# Side-chain replacements in a minibinder designed against HypA

The target was the hydrogenase maturation factor HypA.

Target sequence: MHEWSLAEAVIHAASKIVEREGLKEVREVVIRVGELQQIELEVLEFALTELKKGTRFEDAEFVLETMRAEFECRVCGHRWYFDAKELDERVQEDIHFVPEVVHAYVRCPRCGSPDFNVLKGRGVWIERIRGLR

Starting binder sequence: GEEVEINIKVNVLEEGEKKLEEKIEERIRKVFEEMRKKYGPISEENFEEVAKRILEEIREVLEEEAKQ

Here is the predicted structure of the unmutated complex.
């Protein structure tokens, strides 16, 4: 399960930050999830709830927020947001495994070019951690 | 204790995944350059062929990485 492996990585990364920053208690960890990762947020949330047990995060709240994917056409400069709902579910699964396939299915709405930059929407990020020192 | 909020943006994804992403994007840019030379501006008329080429290139990169 991609979401379970991701939850393990989140807890590991958060633990490193907590140790580096000297936190004695963690109350909240805010995670931003790139839309192009196509993560099932309910699955990730469940995995975090299970994996935090017995760790310093047991009583912490994990808050998941979506980061919308934004593109910039390399030909005409137009910027627009990804709209996954306009794509077939099979295509959405392909993007889940390899986000770069968007170039085979998405074109700039202004000029039609598939040659665009992905400005936002990749990755899974720890945005902030709140707790007690 | 003292309550604090640490504002940090740390990407959880592995460094290897970032390298693969960069490799794929570079290969896709080369596909666009090749196709632009062959067809001129990429348009609705030739996008299907360009898309097939993009998917083939991605598959090739993934196969190369799997052999390591």
């Amino acid at each position: 399960m991609h979401e379970w492996s991701l939850a393990e990585a989140v807890i590991h990364a958060a633990s490193k930050i907590v140790e580096r920053e000297g936190l004695k208690e963690v109350r909240e960890v805010v995670i931003r999830v790139g839309e192009l990762q196509q993560i099932e947020l309910e699955v990730l949330e469940f995995a975090l709830t299970e994996l935090k047990k017995g760790t310093r995060f047991e009583d912490a709240e994990f808050v998941l927020e979506t980061m919308r994917a934004e593109f910039e056409c390399r030909v005409c400069g137009h910027r627009w947001y990804f709209d996954a709902k306009e794509l077939d579910e099979r295509v959405q699964e392909d993007i889940h495994f390899v986000p770069e396939v968007v170039h085979a299915y998405v074109r700039c709405p202004r000029c039609g070019s598939p040659d665009f930059n992905v400005l936002k929407g990749r990755g899974v990020w720890i945005e902030r951690i709140r707790g007690l020192r | 204790g003292e309550e604090v909020e640490i504002n940090i943006k740390v990407n959880v994804l592995e460094e290897g995944e970032k390298k693969l992403e960069e490799k794929i994007e570079e290969r896709i840019r080369k596909v666009f350059e090749e196709m632009r030379k062959k067809y001129g501006p990429i348009s609705e008329e030739n996008f299907e062929e360009v898309a097939k080429r993009i998917l083939e290139e991605i598959r090739e990169v993934l196969e190369e990485e799997a052999k390591q």

All structures and outcomes below were computed by a structure prediction model, and none was measured in the laboratory.

## Candidate 1: I6K/L13V/R36M/L55R

With I6K/L13V/R36M/L55R, the binder was predicted to bind HypA about as well as the starting design, which remained the parent (the best design so far). Binder K6 kept the backbone hydrogen bond to target I129, but lost target L23 and lay near the like charge of target R133. M36 gave up a salt bridge to target D115, and R55 only grazed target V101, A104 and Y105, where leucine had packed. V13 still met target G123. The contacts did not explain why these losses cost so little.

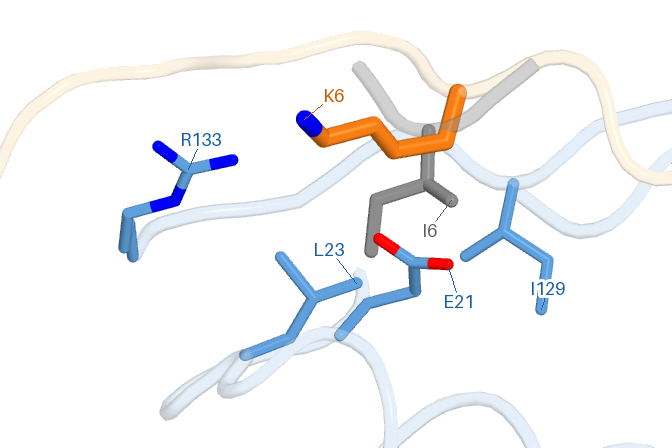
I6K near target E21, L23, I129 and R133, with the old side chain gray, the new one orange and target residues blue. These views use one predicted model apiece and draw its polar contacts as dashes; only those that persist from model to model count as bonds in the text.

## Candidate 2: V10E

On making V10E in the binder, predicted binding went up, and this candidate became the parent. Like valine, the glutamate in the binder's second strand lay against target I17 and formed a backbone hydrogen bond with target I126. It also reached target R20 in a salt bridge. Adding a complementary charge while preserving the strand pairing may have contributed, as may the new packing of binder I8 against target I126 and R128.

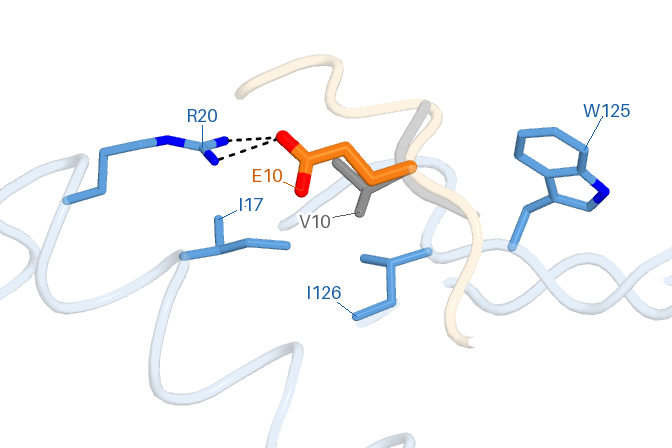
V10E with target I17, R20, W125 and I126.

## Candidate 3: E2G/I8V/V12L/I58V

Given E2G/I8V/V12L/I58V, computed binding stayed level, and the parent was kept. Binder positions 2, 8 and 12 retained their backbone hydrogen bonds. The larger L12 additionally reached target L6, whereas the smaller V8 lost target I126 and R128. In the second helix, V58 lost target E100 but still touched target V98 and V101. The salt bridge from binder E10 to target R20 also disappeared, suggesting that it was not indispensable.

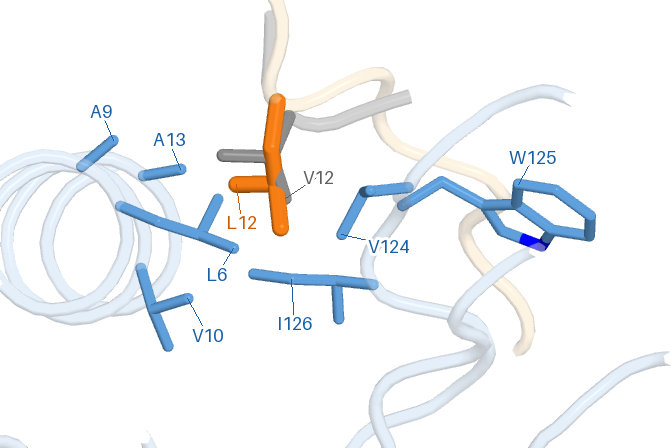
V12L among target L6, A9, V10, A13 and V124 to I126.

## Candidate 4: R36Y

When R36Y was introduced, the modelled complex was about as tight as before, and the replacement was not adopted. In the binder's first helix, R36 had formed a salt bridge with target D115 while lying against the similarly charged target R74. Tyrosine packed against D115 and hydrogen-bonded to it instead. Losing an attraction and a repulsion together may have left the balance unchanged.

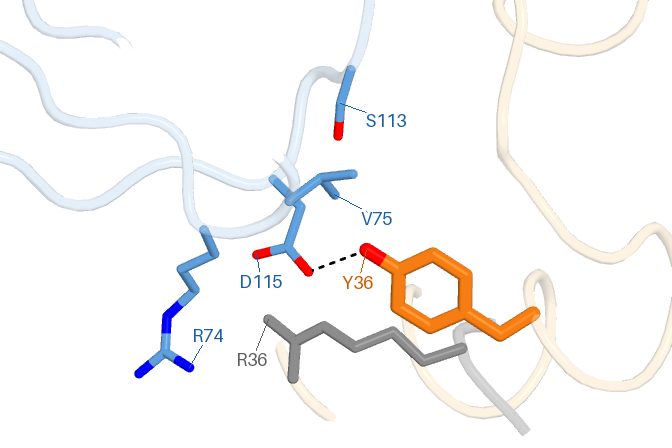
R36Y beside target R74, V75, S113 and D115.

## Candidate 5: E21Q

The binder with E21Q matched the parent in predicted binding and did not displace it. Binder E21, in the first helix, had sat near another acid, target E100. The neutral amide turned that unfavorable pairing into a hydrogen bond, but the local improvement was apparently too small to matter.

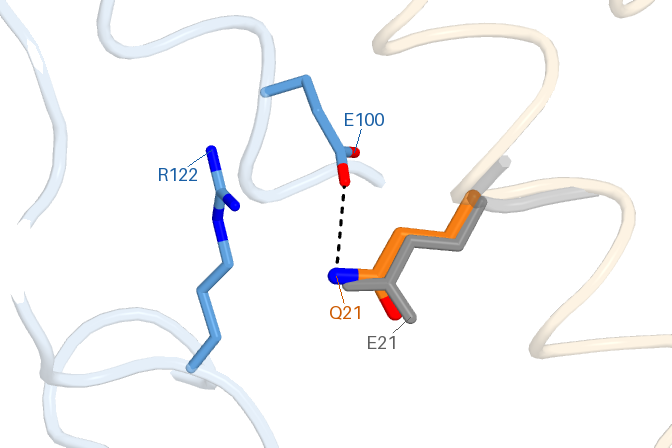
Binder E21Q near target E100 and R122.

## Candidate 6: I42Y

Swapped into the parent, I42Y impaired predicted binding and was discarded. From the loop between the binder's helices, I42 had packed against target P114 and D115 and made a backbone hydrogen bond to target S113. Tyrosine touched S113 and P114 but lost both that bond and the D115 contact. Its ring was probably too bulky to let the two loops settle together as before.

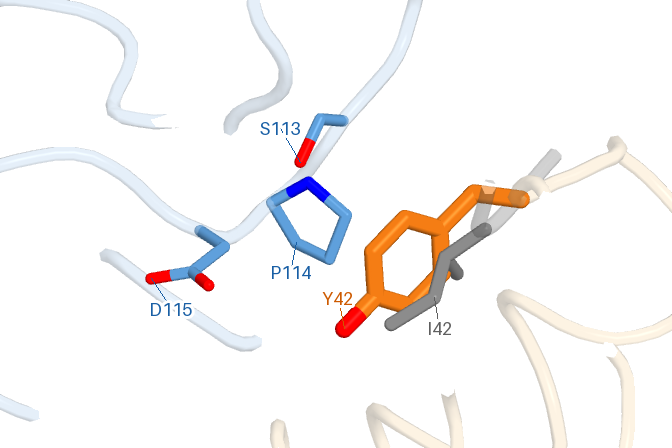
I42Y at target S113, P114 and D115, with the old binder laid onto the new pose.

## Candidate 7: G1S/E3G/E5S/I42V

With G1S/E3G/E5S/I42V, the binder was expected to bind equally well, so the parent stood. Removing the first strand's glutamates eliminated salt bridges to target R130 and R128, while binder S1 gained contact with target L132. V42 preserved the backbone bond to target S113 and the packing against target P114, consistent with a compact, branched side chain suiting this loop.

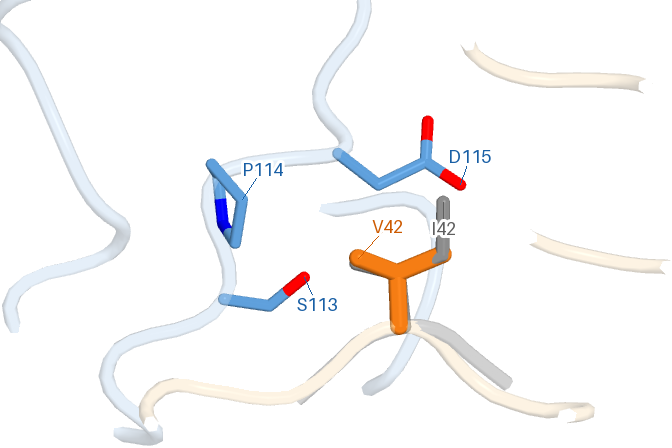
I42V against target S113, P114 and D115.

## Candidate 8: N7P

On making N7P, predicted binding stayed put, and the parent was unchanged. Both asparagine and proline, in the binder's first strand, only brushed target E127 and R128. Proline cannot donate a backbone hydrogen bond, but the pairing here ran through binder I6 and I8, which may explain the tolerance.

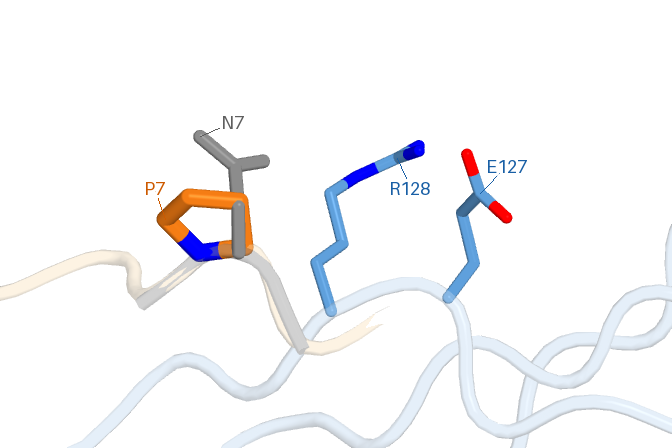
N7P opposite target E127 and R128.

## Candidate 9: E5F/N7Y/I8E/F32H

Modelled binding, given E5F/N7Y/I8E/F32H, remained level, and the set was not carried forward. Binder F5 lost the salt bridge to target R128, against which Y7 now packed. E8 formed a salt bridge with target R20, and H32 traded contact with target P114 for a hydrogen bond to target D115. Binder K9 lost its backbone bonds to target I126 and E127. Gains and losses may have offset one another.

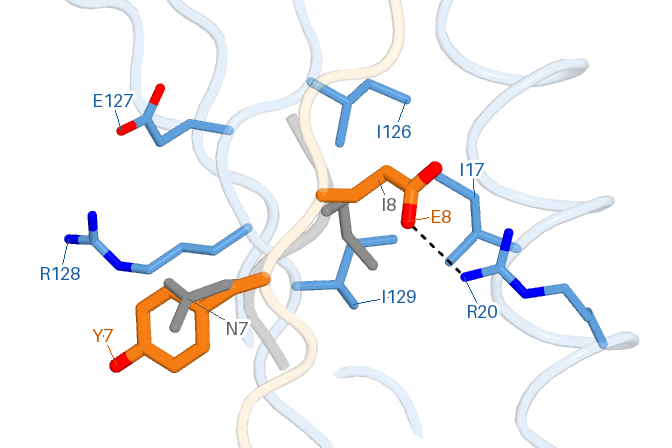
I8E and N7Y with target I17, R20 and I126 to I129.

## Candidate 10: G1S/N7D/E25D/I54V

When G1S/N7D/E25D/I54V was introduced, predicted affinity was essentially no different, and the parent was retained. Binder D25 kept the salt bridge to target R122 and stayed near the like charge of target E100. V54 drew back from target A104, S1 met target L132, and D7 remained peripheral. The backbone bond from binder I42 to target S113 was also lost, so its absence alone was unlikely to explain the I42Y result.

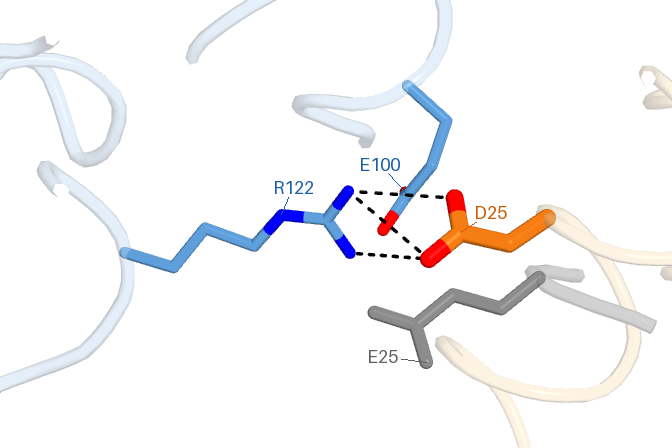
E25D near target E100 and R122.

## Candidate 11: I58M

The binder with I58M fell far short of the parent in computed binding and was rejected. I58, in the second helix, had packed against target V98, E100 and V101, whereas methionine retained only V101. Both side chains are hydrophobic, so the large penalty pointed to shape: a flexible, unbranched chain seemingly fitted this surface less well than a branched one.

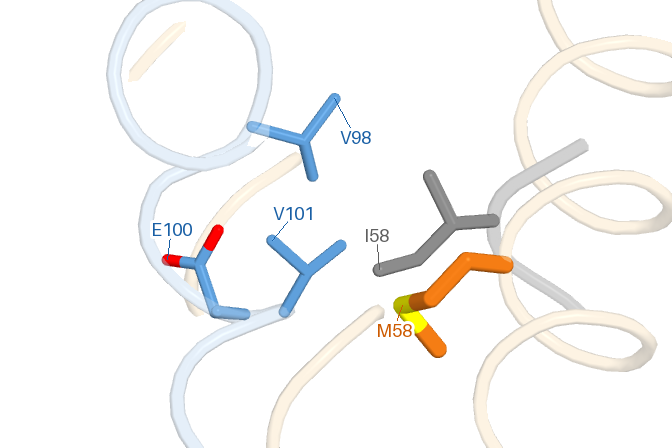
I58M facing target V98, E100 and V101.

## Candidate 12: K9S/E10L/E21R/E44K

Placed in the parent, K9S/E10L/E21R/E44K did not appreciably alter predicted binding and was set aside. Binder S9 exchanged backbone pairing for another hydrogen bond to target E127. L10 kept target I17 but lost the salt bridge to target R20, and K44 lost the one to target R107. R21 hardly contacted target E100, although it removed the like-charge pairing there. The contacts did not readily account for the unchanged result.

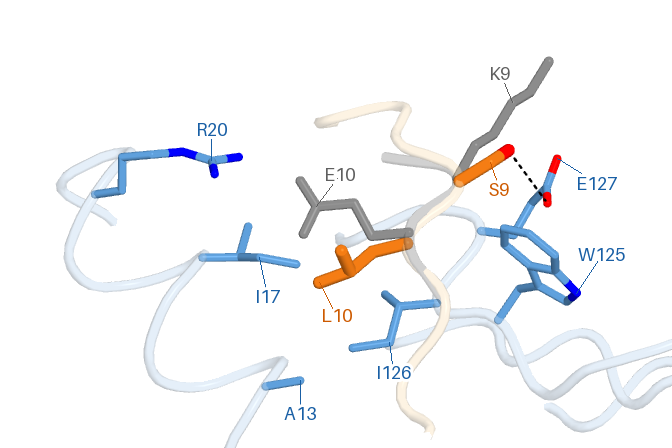
E10L and K9S with target A13, I17, R20 and W125 to E127.

## Candidate 13: I6T/V12F/E21Y/R36H

With I6T/V12F/E21Y/R36H, the binder was predicted to bind worse, and the parent stayed. Binder F12 added contacts with target L6 and A13, and Y21 lay against target P99 and E100. However, T6 lost target L23, H36 replaced the salt bridge to target D115 with a hydrogen bond, and binder I8 and K9 lost some of their hold on the target strand. The large ring at position 12 might have disturbed the pairing, but no replacement was tested alone.

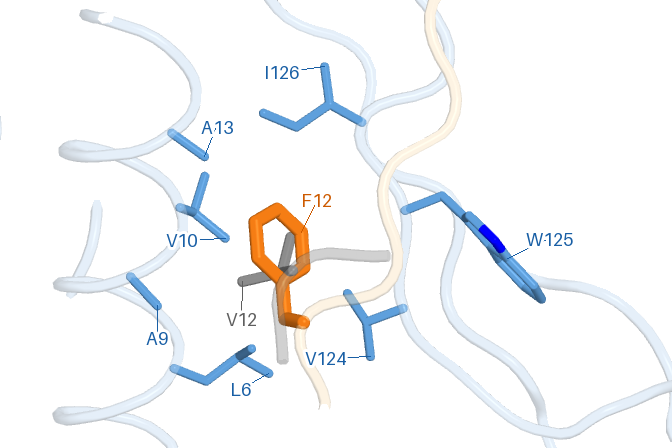
V12F among target L6, A9, V10, A13 and V124 to I126.

## Candidate 14: I8E

On making I8E alone, computed binding held steady, leaving the parent in place. The glutamate lost isoleucine's packing against target I17, I126 and R128 and its backbone bond to target E127. It instead formed a salt bridge with target R20, near the like charge of target E21. This bridge, and a new one from binder K9 to target E127, may have compensated.

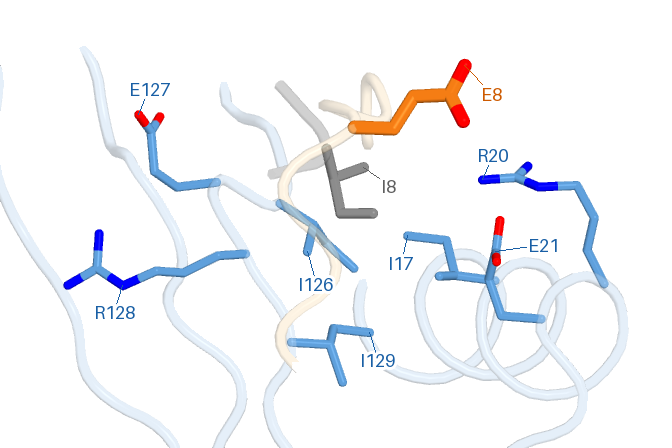
I8E near target I17, R20, E21 and I126 to I129.

## Candidate 15: K9R

Given K9R, predicted binding stayed level, and lysine was retained. Arginine preserved the second strand's backbone bonds to target I126 and E127 and added a salt bridge to E127. Surface ion pairs often gain little because both partners must shed water, which may have applied here.

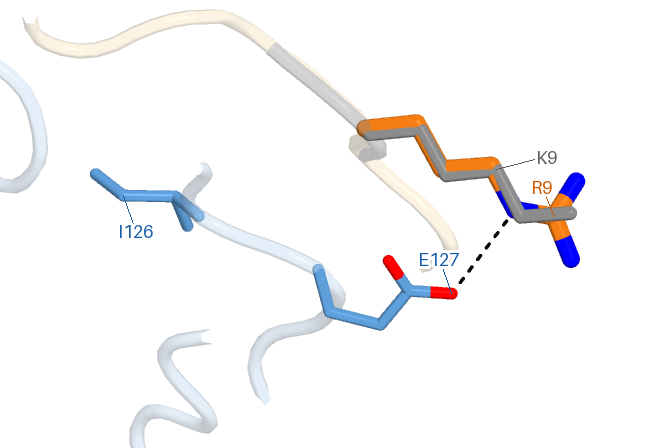
K9R beside target I126 and E127.

## Candidate 16: E44S

When E44S was introduced, the complex was predicted to be neither tighter nor weaker, and the parent was kept. Serine, in the binder's second helix, still touched target G112 but lost the packing and salt bridge with target R107. That ion pair therefore appeared to contribute little.

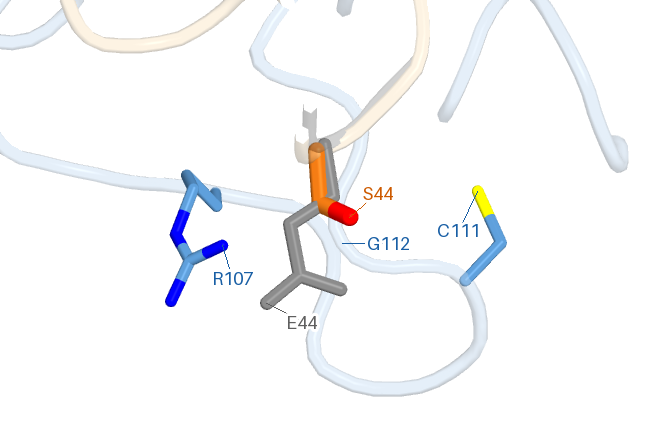
E44S near target R107, C111 and G112.

## Candidate 17: I8N

The binder with I8N roughly equalled the parent in modelled binding and was not taken further. Asparagine kept contact with target I17 and the backbone bond to target E127, but lost target I126 and R128. Binder K9 and E10 gained salt bridges to target E127 and K16, respectively. As with I8E, this loop position seemed not to require a hydrophobic side chain.

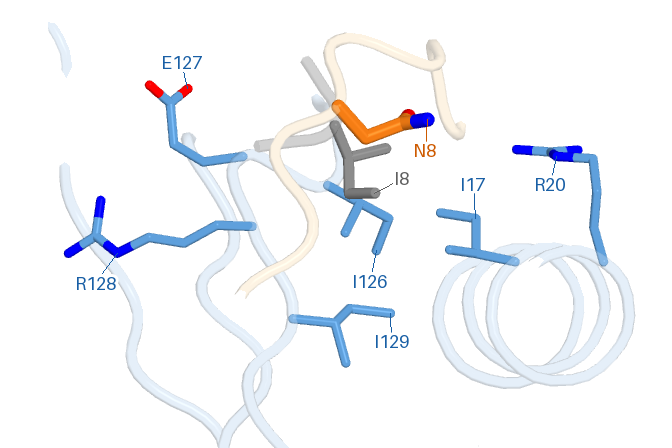
I8N with target I17, R20 and I126 to I129.

## Candidate 18: I58K

Swapped into the parent, I58K severely impaired predicted binding and was discarded. Lysine formed a salt bridge with target E100 but lost target V98 and V101, so the ion pair apparently could not substitute for nonpolar packing. Both lysine and methionine lost V98, whereas the valine tolerated in candidate 3 had kept it.

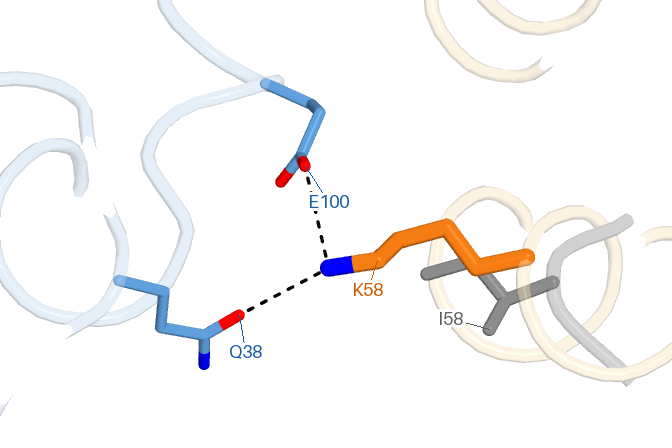
I58K with target Q38 and E100, the old binder superposed on the new pose.

## Candidate 19: N7P/E21Q/I24A/L62M

With N7P/E21Q/I24A/L62M, the binder was predicted to bind better, and all four replacements were kept. Binder M62 packed against target V98, which leucine had scarcely reached, and binder L20 also gained contact with V98. A24 withdrew from target E100, Q21 met target P99, and P7 stayed peripheral. N7P and E21Q had each been neutral alone, pointing to I24A, L62M or a combined effect. Fuller enclosure of target V98 was a plausible cause.

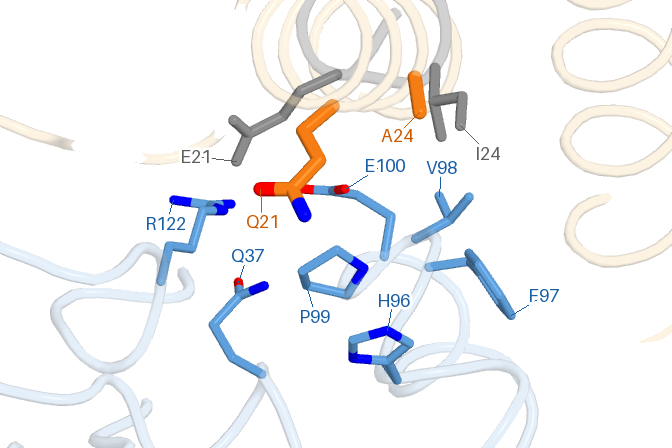
E21Q and I24A near target Q37, H96 to E100 and R122.

## Final design: N7P/V10E/E21Q/I24A/L62M

Candidate 19 was the best design overall, with predicted binding far better than that of the starting binder and a confidently modelled interface.

Final binder sequence: GEEVEIPIKENVLEEGEKKLQEKAEERIRKVFEEMRKKYGPISEENFEEVAKRILEEIREVMEEEAKQ

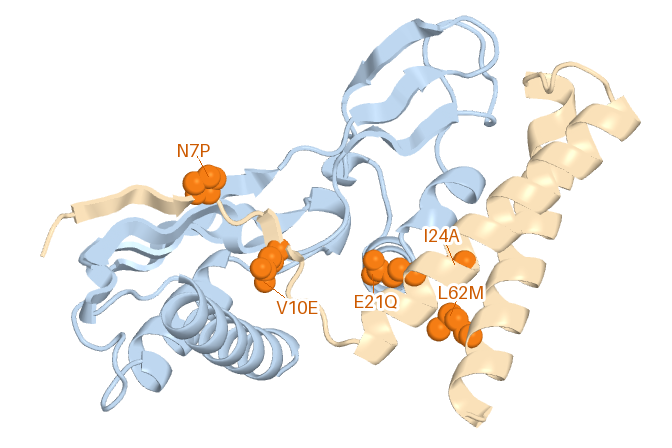
The final complex, with the target pale blue, the binder pale orange and side chains that differ from the start as orange spheres.

## What the predictions favored

The predictions favored a binder that paired its N-terminal segment with HypA's C-terminal strand, through backbone hydrogen bonds from binder positions 2, 4, 6, 8, 9, 10 and 12. Side chains along this segment were often exchangeable. Glutamate at position 10, near target R20, improved on valine, although leucine was tolerated in combination. Valine or leucine suited position 12, while phenylalanine appeared only in a candidate with weaker predicted binding.

The binder's helices covered target V98 to R107 and the loop around target P114. Position 58 was the most sensitive tested, favoring a β-branched hydrophobic residue, isoleucine or possibly valine, against target V98 and V101. Further nonpolar contact with V98, from binder L20 and M62 alongside a small residue at 24, accompanied the best design. Position 42 likewise suited isoleucine or valine. Binder F32, F47, A51, I54 and L55 supplied further packing, and E25 and R36 paired with target R122 and D115, although none was shown to be essential.

The predictions argued against methionine or lysine at binder position 58 and a bulky aromatic at 42. They also gave little reason to pursue salt bridges for their own sake: most were gained or lost without effect, and the one made at position 58 did not make up for lost hydrophobic fit.